# Fitting a minibinder to an S-type pyocin domain

A tryptophan on a helix marks this site on an S-type pyocin domain-containing protein from Gammaproteobacteria, amid tyrosines, alanines and charged side chains. The binder is a helical protein of 94 residues. All structures and outcomes here are computed predictions, with no laboratory measurement behind them.

Target: MLSSPYGETNAKGKYSGRDYNSDKAGGPIQDLDWKTATIDREGVDKVKLHTGRFAESDANKIMIDRLEKILNGEMQPTDTDKRFYTHEIRELERYRNLGIKDGIIPDNQGDVWNNTHTATLEDYKINERNEPLYTPDAIQAAEEQAKREYL

Starting binder: MSLLDRLVAELTPLDVFRFLRANGWELPSTMFLVDQYMKYRKERKNPESVDRHVHILKDKPLSELKRIALASPDPDEAMAALLVYVAKAKEAAQ

Modelled complex:
Amino acid sequence: MLSSPYGETNAKGKYSGRDYNSDKAGGPIQDLDWKTATIDREGVDKVKLHTGRFAESDANKIMIDRLEKILNGEMQPTDTDKRFYTHEIRELERYRNLGIKDGIIPDNQGDVWNNTHTATLEDYKINERNEPLYTPDAIQAAEEQAKREYL
Amino acid sequence: MSLLDRLVAELTPLDVFRFLRANGWELPSTMFLVDQYMKYRKERKNPESVDRHVHILKDKPLSELKRIALASPDPDEAMAALLVYVAKAKEAAQ
């Protein structure tokens, strides 16, 4: 078993297939359903709060712009929109359960993110390869961002 | 020229994006690590430490390299794992 600085990984996500530490994931796995999500202002503000702690991401900007249009009645949510929305909100809850202040990047960011991200996928029974959190346009934007920012 | 120097010369942030995605890495993980590598290329912190970890990690399986790249508390070890992973994935694709 391989060690991390905050303990060993001690579990493998049943749905996500990711290795993580279930004791440091901000609480036990829940049985949640993204399909029943109602996208509202409070939730979108939480998405913005949580995504905003990370490095600037064109992929996240695209997904957030989609959520704003959904709130304004300009388009209907897709399954991908609902998965992204619920995932970011639940991951924020797990950060808060770990005692991490909103907007703060912890010293062990990779470990914290891996554990909370994985547990959140498990909460919703998501295999991200089959049930993506990002639209194809958002994925393409991430690739273009990597190309642009390197050159 | 160290092994680290060769890896950095051969691997671009776009390589990181593309080969992680081709090997099934989730987009959030991919975006996180591309950002970390871009910062590393500019700052080149602790190159002797990172090179030492590259030598230790070069023969580890891809699954272990992925875990270390995402979860190691030692940023030098995490960076070395990422570079070794991407180099192996790139070589396998050729």
């Amino acid at each position: 078993m391989l060690s991390s600085p905050y303990g060993e990984t001690n579990a493998k996500g049943k749905y996500s297939g990711r290795d993580y530490n279930s004791d440091k994931a901000g609480g036990p796995i829940q049985d949640l359903d993204w399909k029943t999500a109602t996208i509202d202002r409070e939730g979108v503000d939480k998405v913005k709060l949580h995504t905003g702690r990370f490095a600037e991401s064109d992929a996240n900007k695209i997904m957030i712009d989609r959520l704003e249009k959904i709130l304004n009645g300009e388009m209907q949510p897709t399954d991908t929109d609902k998965r992204f929305y619920t995932h970011e909100i639940r991951e924020l809850e797990r950060y808060r359960n770990l005692g991490i202040k909103d907007g703060i990047i912890p010293d062990n960011q990779g470990d914290v993110w891996n554990n909370t991200h994985t547990a959140t996928l498990e909460d919703y029974k998501i295999n991200e390869r089959n049930e993506p959190l990002y639209t194809p346009d958002a994925i393409q934007a991430a690739e273009e961002q990597a190309k642009r920012e390197y050159l | 020229m160290s092994l680290l120097d060769r890896l950095v010369a051969e691997l671009t942030p776009l390589d990181v994006f593309r080969f992680l995605r081709a090997n099934g890495w989730e987009l959030p993980s991919t975006m996180f690590l591309v950002d970390q590598y871009m910062k590393y290329r500019k700052e080149r912190k602790n190159p002797e430490s990172v090179d030492r970890h590259v030598h230790i990690l070069k023969d580890k399986p891809l699954s272990e390299l992925k875990r270390i790249a995402l979860a190691s508390p030692d940023p030098d070890e995490a960076m070395a794992a990422l570079l070794v992973y991407v180099a192996k994935a790139k070589e396998a694709a050729q």

Each variant makes its swaps in the working design, the best binder so far. Residues belong to the binder unless marked as the target's.

## Helix 2 and the entry to helix 3

Q: Is the variant with proline 13 to leucine, arginine 18 to lysine and glutamate 26 to tryptophan a predicted downgrade?

A: Yes, a large one, with no reliable placement on the target. Originally, Pro13 rests on target Tyr150, binder Arg18 pairs with target Glu143, and loop residue Glu26 pairs with target Arg18. Replacing that acid with a bulky neutral ring may contribute.

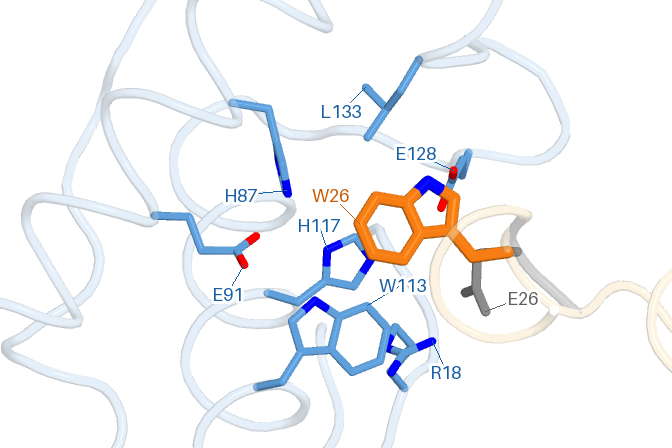
Glutamate 26 (gray) to tryptophan (orange) is overlaid on the earlier pose, near target Arg18, Trp113 and Glu128 (blue). Dashes in these pictures mark polar contacts in a single prediction; the text follows the consensus of the predictions, so the two can differ.

Q: Would one anticipate lower predicted affinity from phenylalanine 17 to isoleucine, arginine 18 to lysine and glutamate 26 to histidine?

A: Yes, binding is predicted to be much weaker, and the pose becomes uncertain. Both salt-bridging residues change again, and helix 2 loses the ring covering target Ala142, Glu143 and Ala146. Any of these could matter.

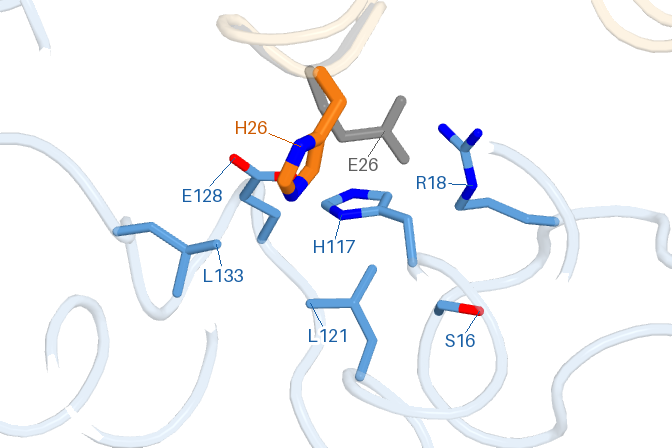
Glutamate 26 to histidine is overlaid on the earlier pose, near target Arg18, His117 and Glu128.

Q: Do phenylalanine 17 to arginine and phenylalanine 32 to asparagine raise predicted binding?

A: They don't; they lower it sharply, leaving no convincing complex. Phe17 lay against a target helix and Phe32 against target Gly110. Polar replacements probably suit these alanine and glycine surfaces poorly.

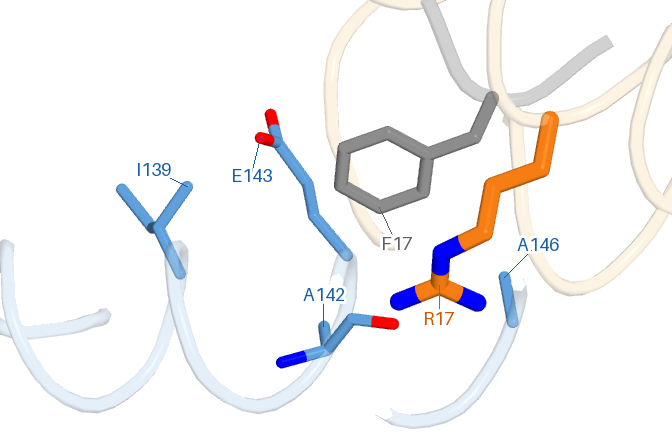
Phenylalanine 17 to arginine appears with target Ala142, Glu143 and Ala146.

Q: Should serine 29 to proline with arginine 67 to tryptophan count as a computed downgrade?

A: Yes, a severe one, without a dependable pose. Ser29, early in helix 3, hydrogen-bonds to target Arg18, and proline has no hydroxyl to do the same. Arg67 had no stable contact, though its swap may also hurt.

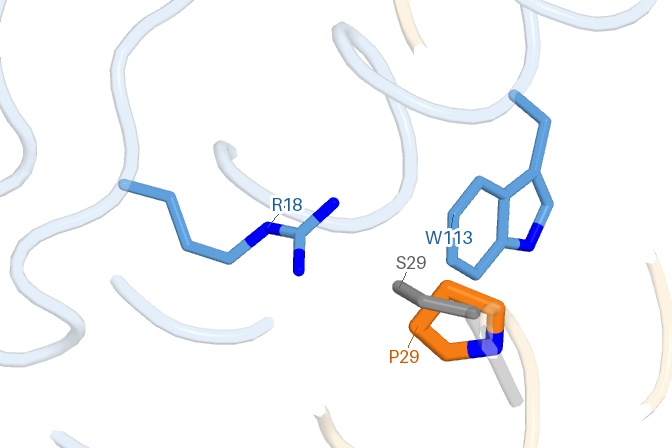
Serine 29 to proline is overlaid on the earlier pose, beside target Arg18 and Trp113.

## Helix 5 and the surrounding contacts

Q: Is leucine 14 to glutamine with lysine 66 to arginine expected to weaken binding?

A: No, far better binding is expected, and this becomes the working design. Gln14 lies against target Lys147, as leucine did, while Arg66 in helix 5 approaches the similarly charged target Arg18. Neither contact explains the gain. Elsewhere, Met38 reaches target Ala146 and Pro73 reaches target Asp111. Binder Arg18 loses its bridge to target Glu143 but escapes the positive target Lys147, so the benefit may be indirect.

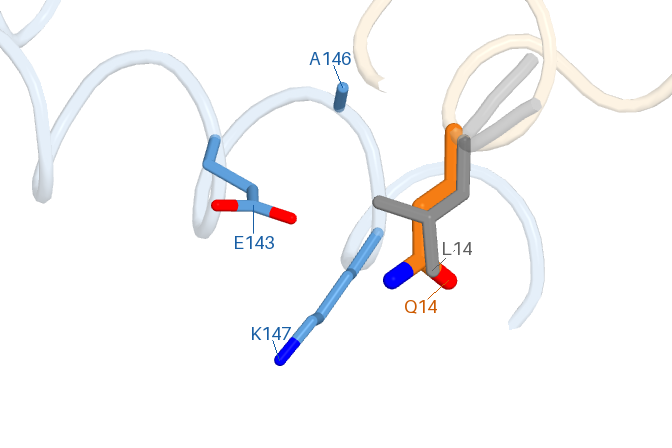
Leucine 14 to glutamine appears with target Glu143, Ala146 and Lys147.

Q: Does modelled binding rise with glutamate 26 to leucine and proline 73 to leucine?

A: It doesn't; it falls steeply, and no clear pose emerges. Leucine cannot reproduce the Glu26 salt bridge to target Arg18, and removing the rigid Pro73 may loosen the loop that met target Asp111.

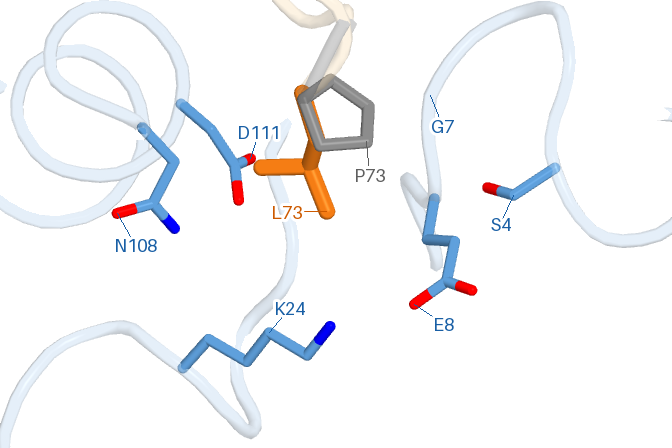
Proline 73 to leucine is overlaid on the earlier pose, near target Gly7, Asn108 and Asp111.

Q: Is serine 29 to asparagine with methionine 31 to isoleucine a predicted step down?

A: Yes, a long one, and placement is unresolved. Ser29 hydrogen-bonded to target Arg18 and touched target Trp113, while Met31 lay against target Ala59, Tyr134 and Ala142. The larger amide or the branched isoleucine may fit badly here.

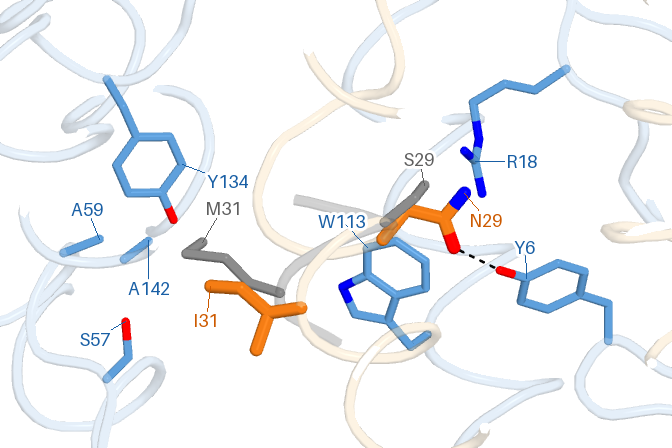
Methionine 31 to isoleucine and serine 29 to asparagine appear with target Arg18, Trp113 and Tyr134.

Q: Would one anticipate lower computed affinity from glutamine 36 to leucine and isoleucine 68 to histidine?

A: Yes, binding is predicted to weaken. Leu36 firms up a marginal contact with target Gln109, but the more polar His68 gives up isoleucine's packing against target Tyr6. Met38 also leaves target Ala146. These losses apparently outweigh a new bridge from Glu26 to target Arg129.

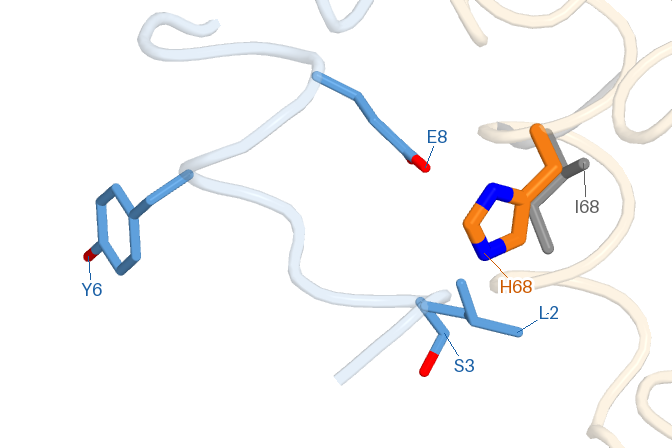
Isoleucine 68 to histidine appears with target Tyr6 and Glu8.

Q: Do leucine 70 to glutamine and glutamate 77 to leucine raise predicted binding?

A: They don't; it stays about level, so neither is kept. Glancing contacts become firmer, with Gln70 against target Arg18 and Leu77, in helix 6, against target Tyr6. Target Arg129 gains Glu26 as a partner but also has the positive Arg66 nearby. Added contact need not mean improvement.

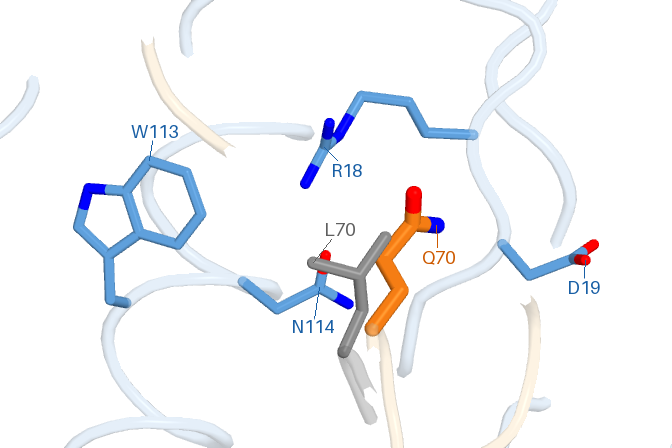
Leucine 70 to glutamine appears with target Arg18, Asp19 and Trp113.

## Along helix 3

Q: Should methionine 38 to arginine with glutamate 77 to glutamine be considered a predicted downgrade?

A: No, an upgrade, and both swaps join the working design. Arg38 trades methionine's packing against target Ala146 and Glu149 for a hydrogen bond to the backbone of target Gln145. Arg41 gains a salt bridge to target Glu149, while Gln77 makes no lasting contact. Positive charge may suit this acidic stretch, though neither swap is tested alone.

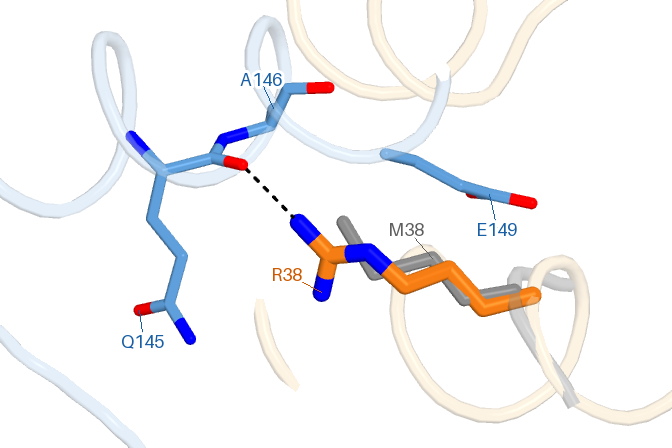
Methionine 38 to arginine appears with target Gln145, Ala146 and Glu149.

Q: Is the variant with arginine 21 to phenylalanine and proline 28 to tyrosine expected to bind less well?

A: Yes, it is expected to bind far less well. Phe21 settles on target Ile139, which arginine only grazed. Tyr28 keeps proline's contacts with target Trp113, His117 and Tyr134 and adds hydrogen bonds to target Glu88, Glu91 and Glu128. Arg41 loses its salt bridge, but the contacts hardly explain so large a drop. Perhaps compact proline better suits the start of helix 3.

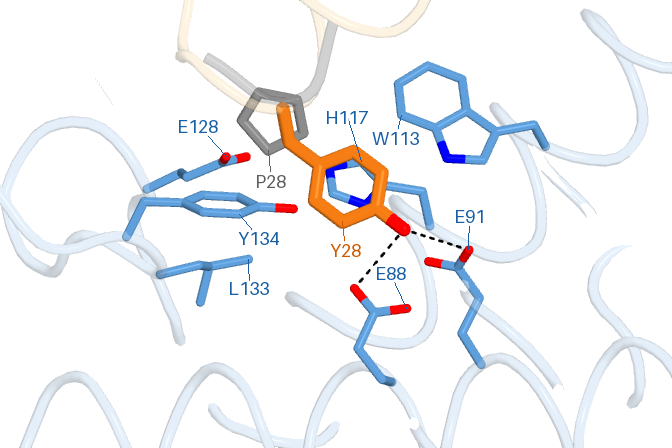
Proline 28 to tyrosine appears with target Glu88, Glu91, Trp113 and Tyr134.

Q: Does computed binding improve with methionine 31 to tyrosine and arginine 67 to tyrosine?

A: It doesn't; it drops greatly, with no trustworthy pose. A stiff ring may crowd the space flexible Met31 filled beside target Tyr134. By now Arg67 also touches target Tyr6 and forms a salt bridge with target Asp19, which tyrosine cannot replace.

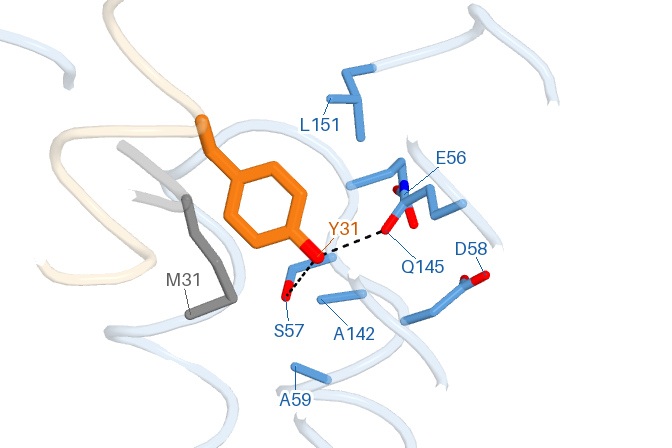
Methionine 31 to tyrosine appears with target Ser57, Ala59 and Ala142.

## Facing the target's last helix and tail

Q: Is the variant with phenylalanine 17 to tyrosine, arginine 38 to lysine and valine 54 to alanine a modelled downgrade?

A: No, essentially a lateral move, and it is not kept. Tyr17 preserves the ring's packing and adds a hydrogen bond to target Glu143. Lys38 loses arginine's backbone bond and only brushes target Glu149, which no longer pairs with Arg41. Position 54 stays out of steady contact. Gains and losses may cancel.

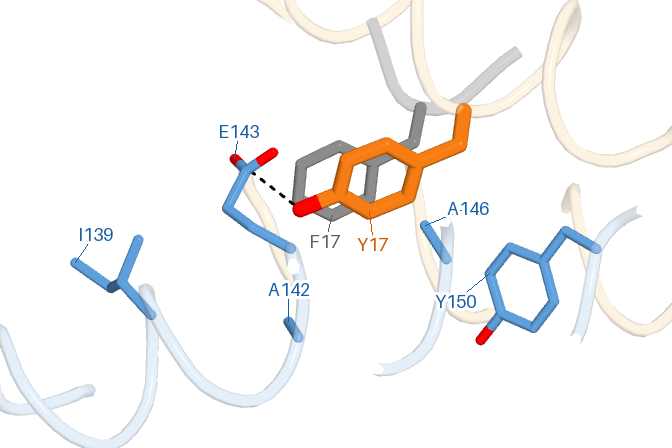
Phenylalanine 17 to tyrosine appears with target Ala142, Glu143 and Ala146.

Q: Would one anticipate lower modelled affinity from glutamine 14 to leucine, phenylalanine 19 to glutamine and tyrosine 40 to phenylalanine?

A: No, binding is predicted to improve, and all three are carried forward. The binder shifts, and position 14 moves from target Lys147 to target Ala146 and Tyr150, with a main-chain hydrogen bond to the latter. Phe17 and Val34 also meet that tyrosine, while Glu26 parts from target Arg18 and Arg38 from target Gln145. Nonpolar packing around the tyrosine may help. Positions 19 and 40 make no steady contact before or after, but leucine cannot take sole credit, since an earlier improvement removed it.

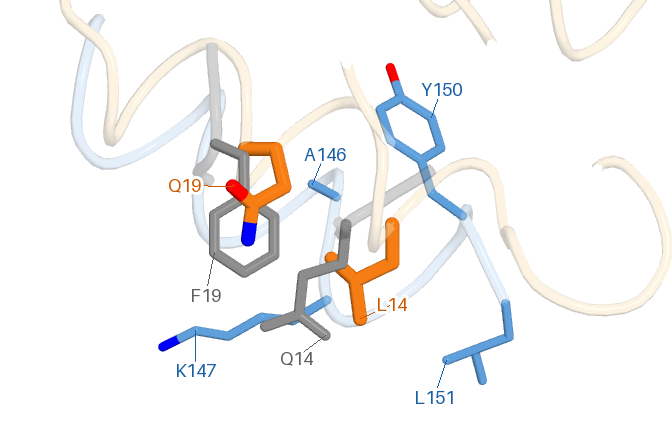
Glutamine 14 to leucine and phenylalanine 19 to glutamine appear with target Ala146, Lys147 and Tyr150.

Q: Do proline 28 to tryptophan, methionine 31 to tryptophan and phenylalanine 32 to lysine raise predicted binding?

A: They don't; they lower it drastically, and the pose is in doubt. Two large rings probably overfill the space Pro28 and Met31 occupied beside target Tyr134. Lysine brings charge where Phe32 nestled against target Phe54, Gln109, Gly110 and Trp113.

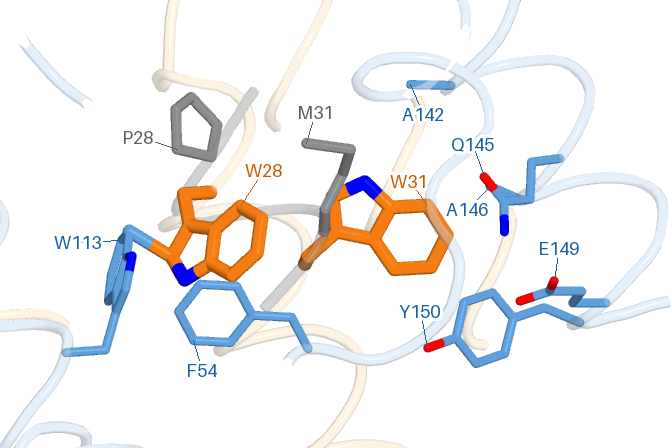
Proline 28 to tryptophan and methionine 31 to tryptophan appear with target Phe54, Trp113 and Tyr150.

## The whole interface

The best design overall is predicted to be far better than the start. It carries phenylalanine 19 to glutamine, methionine 38 to arginine, tyrosine 40 to phenylalanine, lysine 66 to arginine and glutamate 77 to glutamine.

Final binder: MSLLDRLVAELTPLDVFRQLRANGWELPSTMFLVDQYRKFRKERKNPESVDRHVHILKDKPLSELRRIALASPDPDQAMAALLVYVAKAKEAAQ

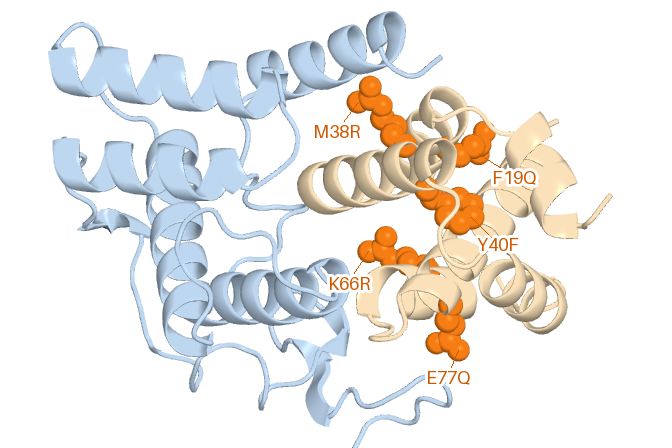
The final complex shows the target in pale blue and the binder in pale orange, with side chains changed from the start as orange spheres.

The predictions favor a nonpolar center around target Trp113 and Tyr134, made of compact Pro28, flexible Met31 and aromatic Phe32. They also favor an aromatic ring at position 17 over target Ala142 and Ala146, with Pro13, Leu14, Val34 and Arg38 gathered around target Tyr150. Near the target's arginines, they favor a small hydrogen-bonding residue at 29 and an acid at 26.

They disfavor variants that put large rings at 28 or 31, remove the rings at 17 or 32, or discard the charge at 26. Because the swaps always come in groups, each single-position preference remains an inference.